# Side-chain chemistry of a minibinder against a Pseudomonas LTXXQ domain protein

The largely helical site on this Pseudomonas LTXXQ domain protein mixes flexible, charged side chains with nonpolar patches. A binder must cover those patches while compensating any charged groups that it deprives of water.

Target sequence: MRKILTAALLTLTLPTLAMAMPENGMRHGGEHAGGHHSRMLEHLDLSKEQHREIRKLMGEQMKSRHEITQRYLEKLPAAERKAMQDELKAARDKQHSAIRALLKPEQQKAFDEQLKKMQERHAERKAFKAWQAEQASKAE

Starting minibinder, 75 residues: GLDVSEENVSAELLMLLAEERYEDGLIDEEVYEDLKEDLVIYADDMEFLKNVLNILKNPKEWKKFKKEMKERRNQ

Folding the sequences together gives this model.
Amino acid sequence: MRKILTAALLTLTLPTLAMAMPENGMRHGGEHAGGHHSRMLEHLDLSKEQHREIRKLMGEQMKSRHEITQRYLEKLPAAERKAMQDELKAARDKQHSAIRALLKPEQQKAFDEQLKKMQERHAERKAFKAWQAEQASKAE
Amino acid sequence: GLDVSEENVSAELLMLLAEERYEDGLIDEEVYEDLKEDLVIYADDMEFLKNVLNILKNPKEWKKFKKEMKERRNQ
């Protein structure tokens, strides 16, 4: 259930990442092959050194794509950038609701429980930032 | 290694960084698998992405934090 649910959300919520994540979460048994181009690369029998170098090149391309996208988006007025963000969020929320509506009641419960676990992990990550600030204050 | 900052952070870059940390033994499989799942769902949430980056830049501190929180619960 968790792996199928994650794969469905991946495919529908992150178009750029979904195109770049050949595993889609359902083929999780190969932990080492967890990069978003890993399915294409699995056919090549890469060495560890080649894998690390290819990952570096993939990261450089992602940084370039991000910089190029931001440079063009910044040509839009701030209100238009906000409107785009609001539309994207609304589309994701609509899709999330539509997916949930397809599920049987017991599946909806499992879906909600997984989302709750994800929210709890997120809260813990926020707590880590607060904990770091507390540690820095004590070190003065 | 991968050079990720708050100025260029994205869900895709964090997937690659998490993989690197896992391969280097700095985060365990449970942390790595949870991050992969959460990065899909919260990909457009900049606060979330920055929090994950903070963990991946400070994995030893993250382990210490998790240990302290577990100890507080067990008391």

Each candidate introduced substitutions into the template, the best binder design up to that point. All structures and effects on binding came from computation rather than measurement.

## 1. N8→E and I41→F

Binder N8, in a loop, lay against target K63, while I41 in helix 2 touched target L9 and M118. The pair of substitutions was predicted to boost binding, and this candidate became the template. E8 added a salt bridge to K63, and F41 extended to target H96 and L115. Either charge pairing or broader packing could have helped.

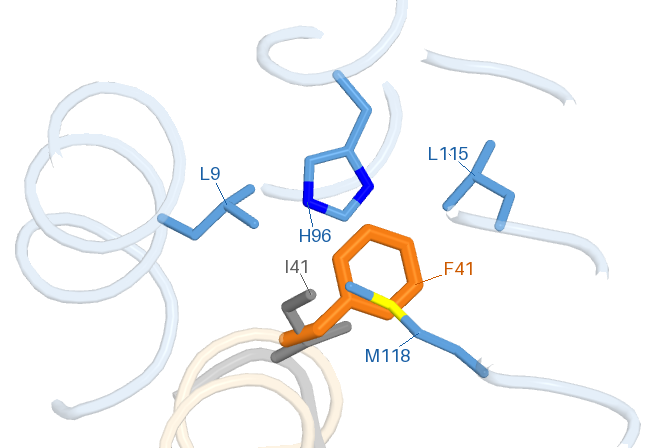
I41→F beside target L9, H96, L115 and M118, with the old side chain gray, the new orange and target residues blue. These views use one predicted model apiece and draw its polar contacts as dashes; some don't hold up in repeat predictions, and the text doesn't count them.

## 2. D38→Q, V40→H, W62→N and F65→M

In helix 2, D38 paired with target R121 and R125, and V40 touched target T6, L9 and L10. In helix 4, W62 and F65 covered the region around target F128. The candidate was expected to be a far weaker binder. It could not be placed reliably on the target, perhaps because charge pairing and nonpolar packing were disrupted together.

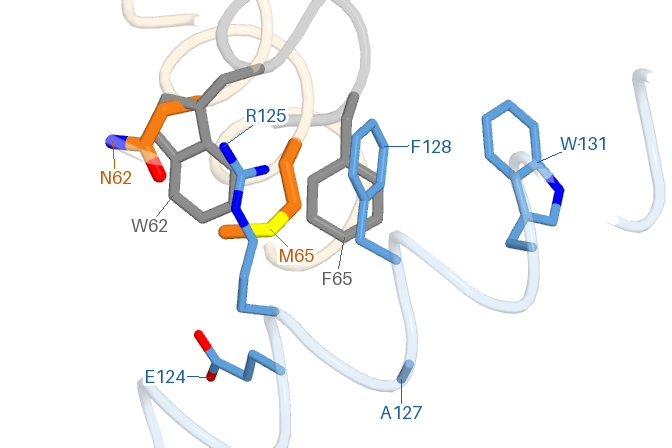
F65→M and W62→N beside target E124, R125, F128 and W131.

## 3. Y32→R and F65→M

Y32 in helix 2 grazed target E31, whereas F65 contacted target E124, A127, F128 and W131. This combination underperformed in silico. R32 found no stable partner, and M65 retained only F128 and W131, suggesting that methionine covered the patch less well than an aromatic ring.

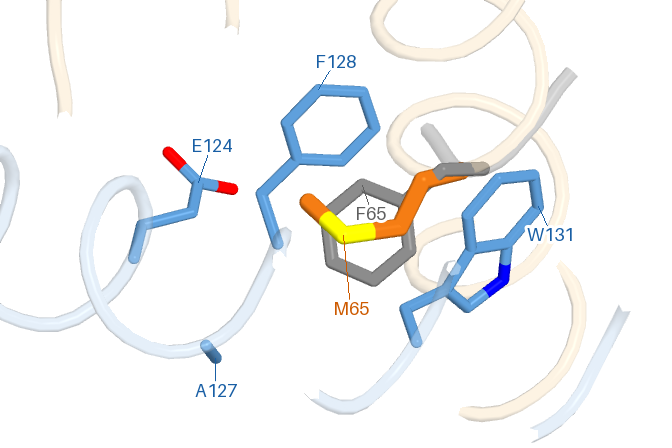
F65→M beside target E124, A127, F128 and W131.

## 4. D3→E, L13→Q, F41→Y and K64→E

Loop residue D3 made a backbone hydrogen bond with target K63, and L13 in helix 1 rested on target G59, M62 and K63. F41 occupied the patch around target L115, while K64 touched target W131. The substitutions were predicted to diminish binding. E3 lost its bond, Q13 kept only K63, and Y41 lost target L9 and H96, although E64 still met W131. Added polarity at packing positions may have contributed.

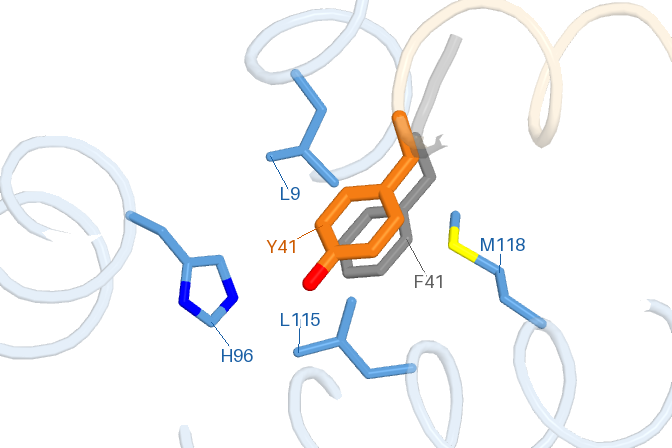
F41→Y beside target L9, H96, L115 and M118.

## 5. E12→P, F41→V, F48→V and N51→D

E12 in helix 1 engaged target T16, M62 and R65, and F41 touched target L9, H96, L115 and M118. In helix 3, F48 met target H122, which N51 only brushed. The candidate outperformed the template in silico and replaced it. P12 kept M62, V41 kept L9 and M118, and V48 kept H122. D51 settled against target R125, and binder E47 gained a salt bridge to target K126. Better charge matching along helix 3 may have outweighed the lost contacts.

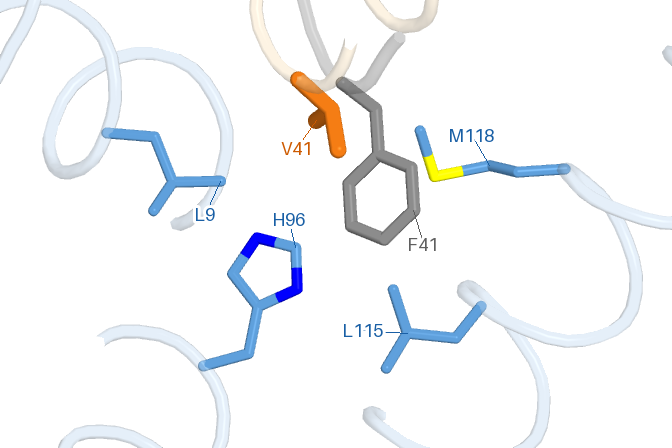
F41→V beside target L9, H96, L115 and M118.

## 6. N58→S and W62→V

Loop residue N58 skimmed target F128 and Q132, while W62 lay across target E124, R125 and F128. The pair was predicted to be neutral and was not retained. V62 kept only F128, but S58 packed against that ring and hydrogen-bonded to Q132, possibly compensating.

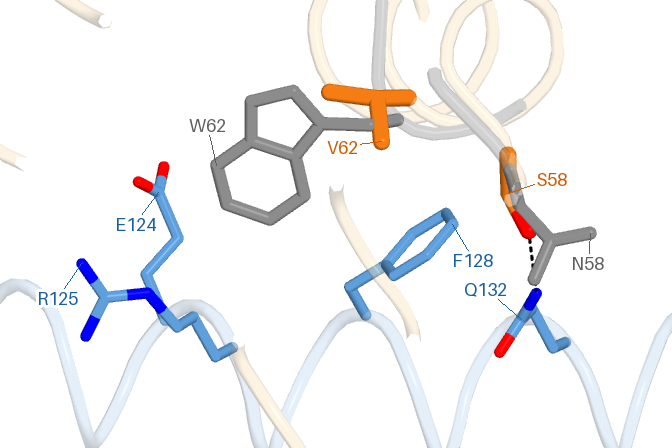
W62→V and N58→S beside target E124, R125, F128 and Q132.

## 7. L16→V and V52→K

L16 in helix 1 contacted target R55, M58 and M62, and V52 in helix 3 touched target R125. Together the substitutions were predicted to be strongly deleterious. The shorter V16 no longer reached M58, and K52 brought a positive charge beside R125. Lost packing and repulsion were both plausible causes.

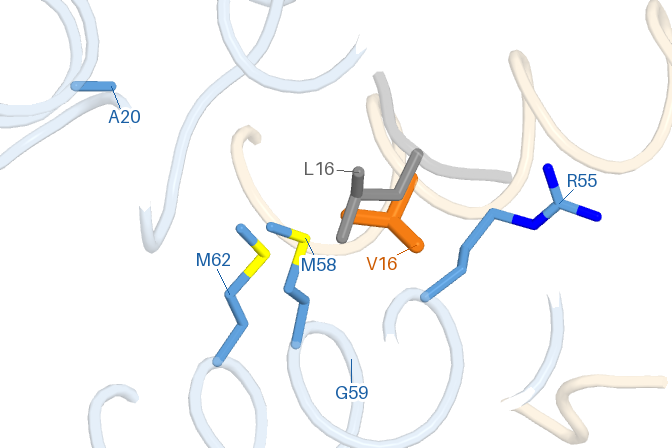
L16→V beside target R55, M58 and M62.

## 8. L13→Q, Y32→F, D34→E and D44→N

L13 covered target G59, M62 and K63, while Y32 had no steady partner. D34 in helix 2 paired with target R2 and R121, and loop residue D44 with target R92. The candidate underperformed severely in silico. Q13 again kept only K63, F32 remained unengaged, and neither E34 nor N44 formed salt bridges. Since glutamate preserved the charge, pairing at position 34 probably also depended on length.

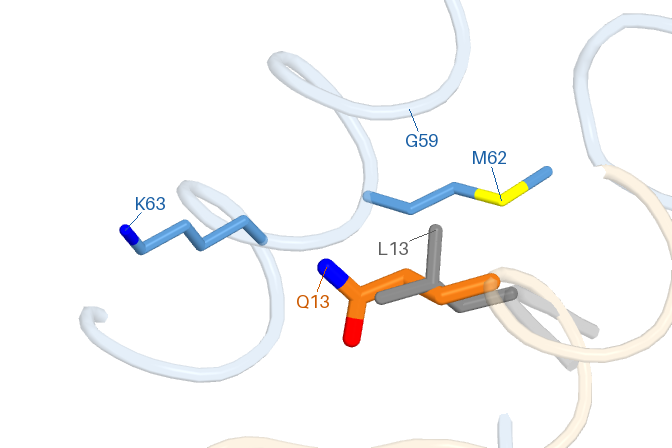
L13→Q beside target G59, M62 and K63.

## 9. E23→R, D24→L, D34→L and E61→R

In helix 1, E23 and D24 paired with target R55 and R52, respectively. D34 bridged target R2 and R121, and E61 in helix 4 met target F128 and Q132. Replacing these acids was predicted to diminish binding greatly. The leucines could not form salt bridges, R23 faced the like-charged R55, and R61 exchanged its Q132 hydrogen bond for contact with target W131. Lost charge complementarity was the likely explanation.

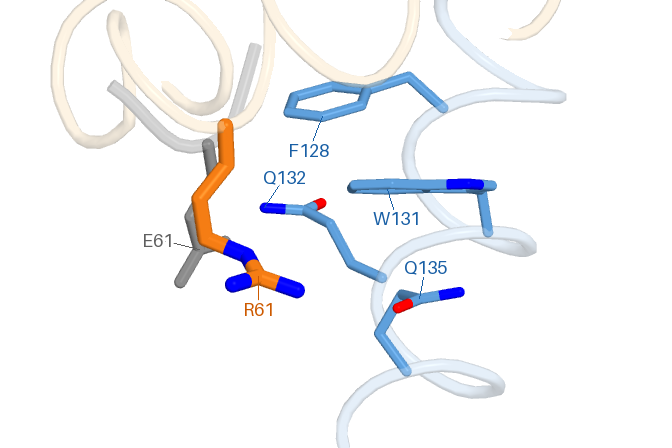
E61→R beside target F128, W131, Q132 and Q135.

## 10. L2→I and E20→D

Loop residue L2 and helix 1 residue E20 both leaned on target R55, and E20 also paired with target R52. The result was expected to be a weaker binder. I2 still touched R55 and D20 bridged both arginines, but binder L16 lost target M62. Disturbed packing may have mattered, although the contacts offered no clear explanation.

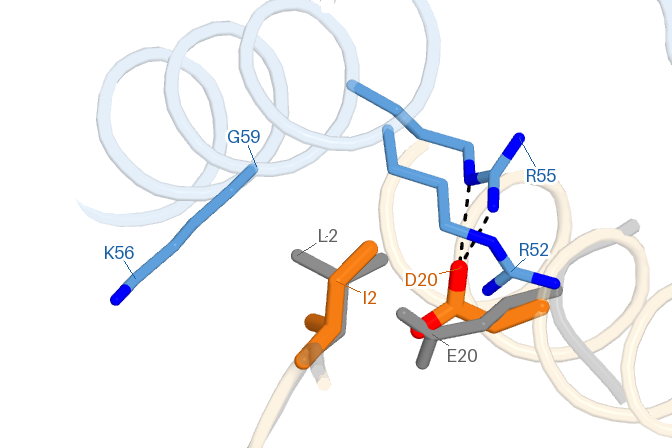
E20→D and L2→I beside target R52, R55, K56 and G59.

## 11. M46→E and V48→D

In helix 3, M46 lacked a stable target contact, and V48 touched target H122. These substitutions were predicted to be beneficial and entered the template. D48 kept H122 and added a salt bridge to target R125, while E46 remained unpaired. The bridge was the likelier contributor, although neither substitution was tested alone.

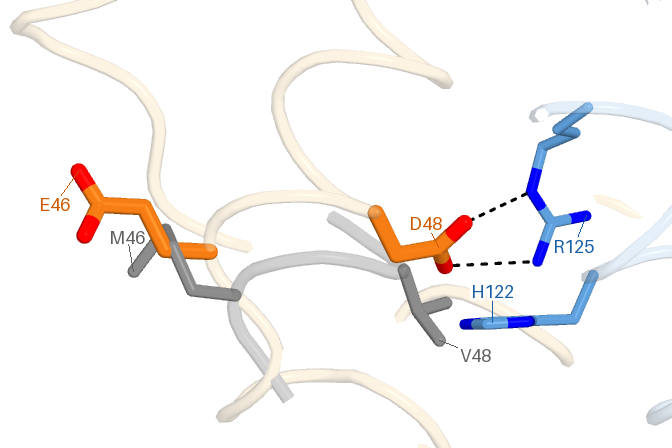
V48→D and M46→E with target H122 and R125.

## 12. E37→T and K66→H

E37 in helix 2 bridged target R2 and R121 and contacted target T6, Q114 and M118. K66 in helix 4 paired with target E124. Predicted binding was essentially unchanged, and the template stood. T37 kept only M118, H66 hydrogen-bonded to E124, and binder R73 gained a salt bridge there. The bridges from E37 thus appeared dispensable in this setting.

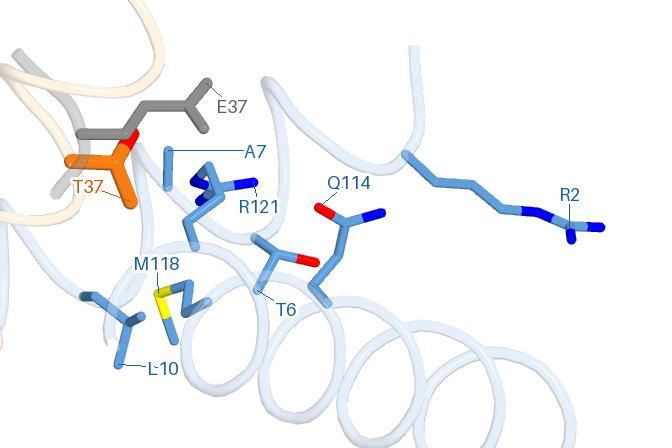
E37→T beside target R2, T6, Q114, M118 and R121.

## 13. E8→N, D24→E, D34→N and V40→T

E8 paired with target K63, D24 with target R52, and D34 with target R2 and R121. V40 sat against target L10, T13 and L14. In silico, the candidate underperformed the template. All those salt bridges disappeared, and T40 lost T13 and L14 while gaining a backbone hydrogen bond with target R92. Poorer charge pairing and packing could both have contributed.

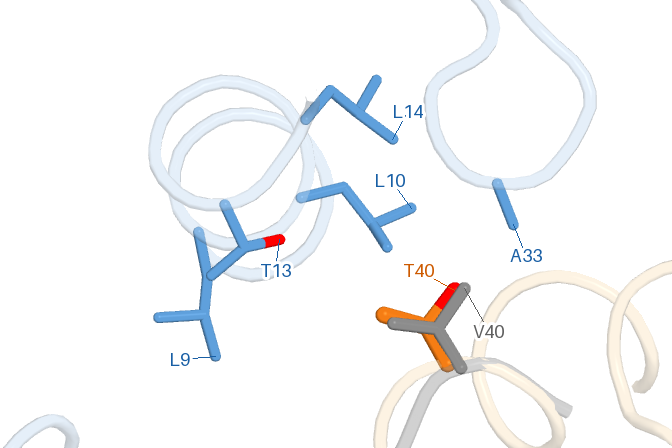
V40→T beside target L9, L10, T13 and L14.

## 14. D38→W and F65→L

D38 bridged target R121 and R125, and F65 spanned target E124, A127, F128 and W131. A much weaker binder was expected from this pair. The binder shifted on the target, W38 packed without salt bridges, and L65 lost E124 and A127, as methionine had. A bulky ring seemed a poor replacement for an acid between arginines, though position 65 may have shared the cost.

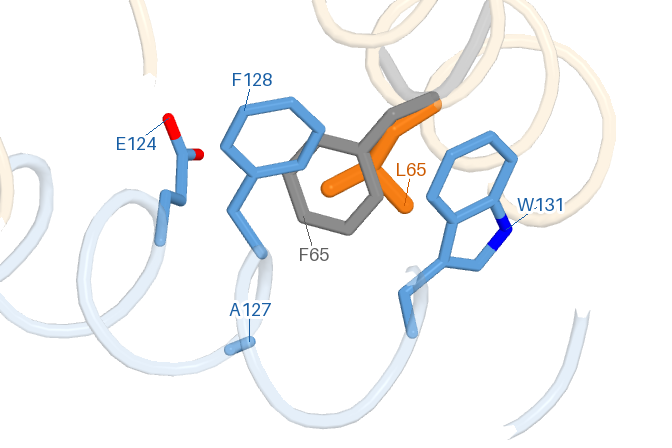
F65→L beside target E124, A127, F128 and W131.

## 15. E7→Q, E8→D, A43→R and E68→A

Among loop residues, E7 made a backbone hydrogen bond with target H66, E8 paired with target K63, and A43 had no steady partner. E68 in helix 4 hydrogen-bonded to target W131. The set was predicted to be neutral and was not carried forward. Q7 preserved the backbone bond, D8 lost the salt bridge, and A68 scarcely reached W131. New contact between R43 and target L17 may have offset these losses.

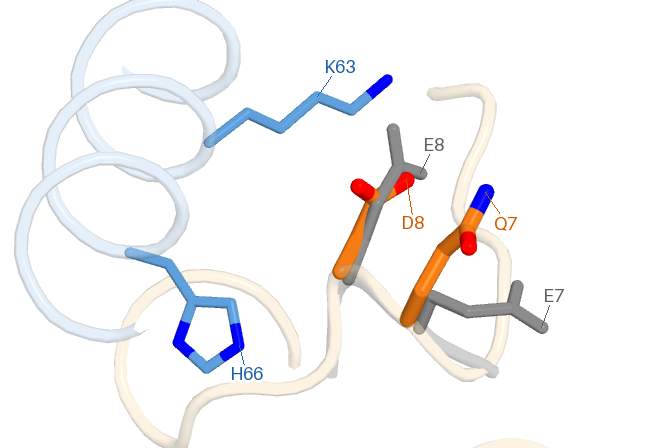
E8→D and E7→Q beside target K63 and H66.

## 16. G1→Y, L2→H, D38→Q and D44→L

G1 made no stable contact, L2 touched target R55, D38 bridged target R121 and R125, and D44 paired with target R92. The substitutions were predicted to diminish binding sharply. Neither Y1 nor H2 engaged the target, L44 lost R92, and Q38 offered a hydrogen bond to R125 in place of salt bridges. Removing acids from beside arginines was again a probable cause.

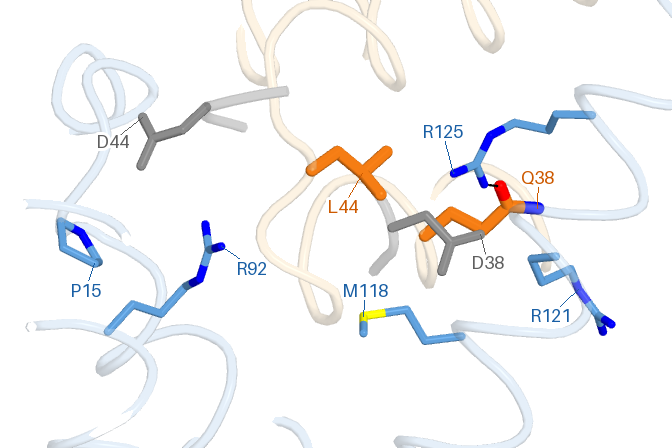
D38→Q and D44→L with target R92, R121 and R125.

## The resulting design and the target's preferences

Candidate 11 was the best overall and was expected to be a far stronger binder than the starting design. It carried N8→E, E12→P, I41→V, M46→E, F48→D and N51→D.

Final sequence: GLDVSEEEVSAPLLMLLAEERYEDGLIDEEVYEDLKEDLVVYADDEEDLKDVLNILKNPKEWKKFKKEMKERRNQ

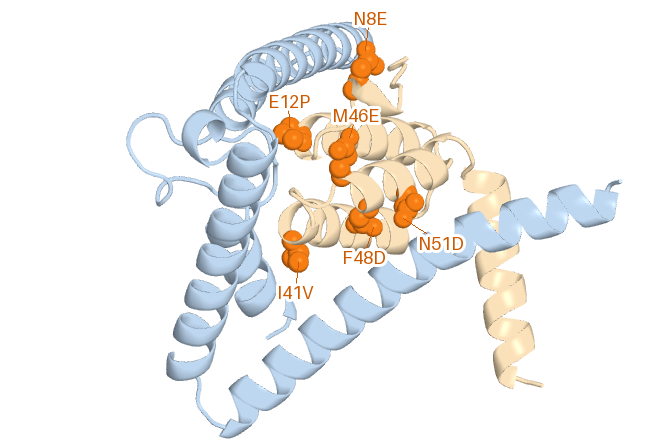
The final complex, with the target pale blue, the binder pale orange and side chains differing from the start as orange spheres.

The predictions favored acids facing the target's arginines: binder E20, E23 and D24 near target R52 and R55, binder D34, D38 and D48 near target R2, R121 and R125, and binder D44 near target R92. Length appeared to matter, since glutamate at binder positions 24 and 34 did not reproduce aspartate's salt bridges.

They also favored leucines at binder positions 13 and 16 against target M62, valine at 40 near target L10, and phenylalanine at 65 against target F128 and W131. Binder positions 37, 41, 62 and 68 accepted smaller side chains in the combinations examined.

Because substitutions always came in groups, these assignments remained inferences. The predictions generally disfavored positive charges beside target R55 or R125, removal of the aspartates at binder positions 34, 38 and 44, and smaller or more polar side chains at binder positions 13, 16, 40 and 65.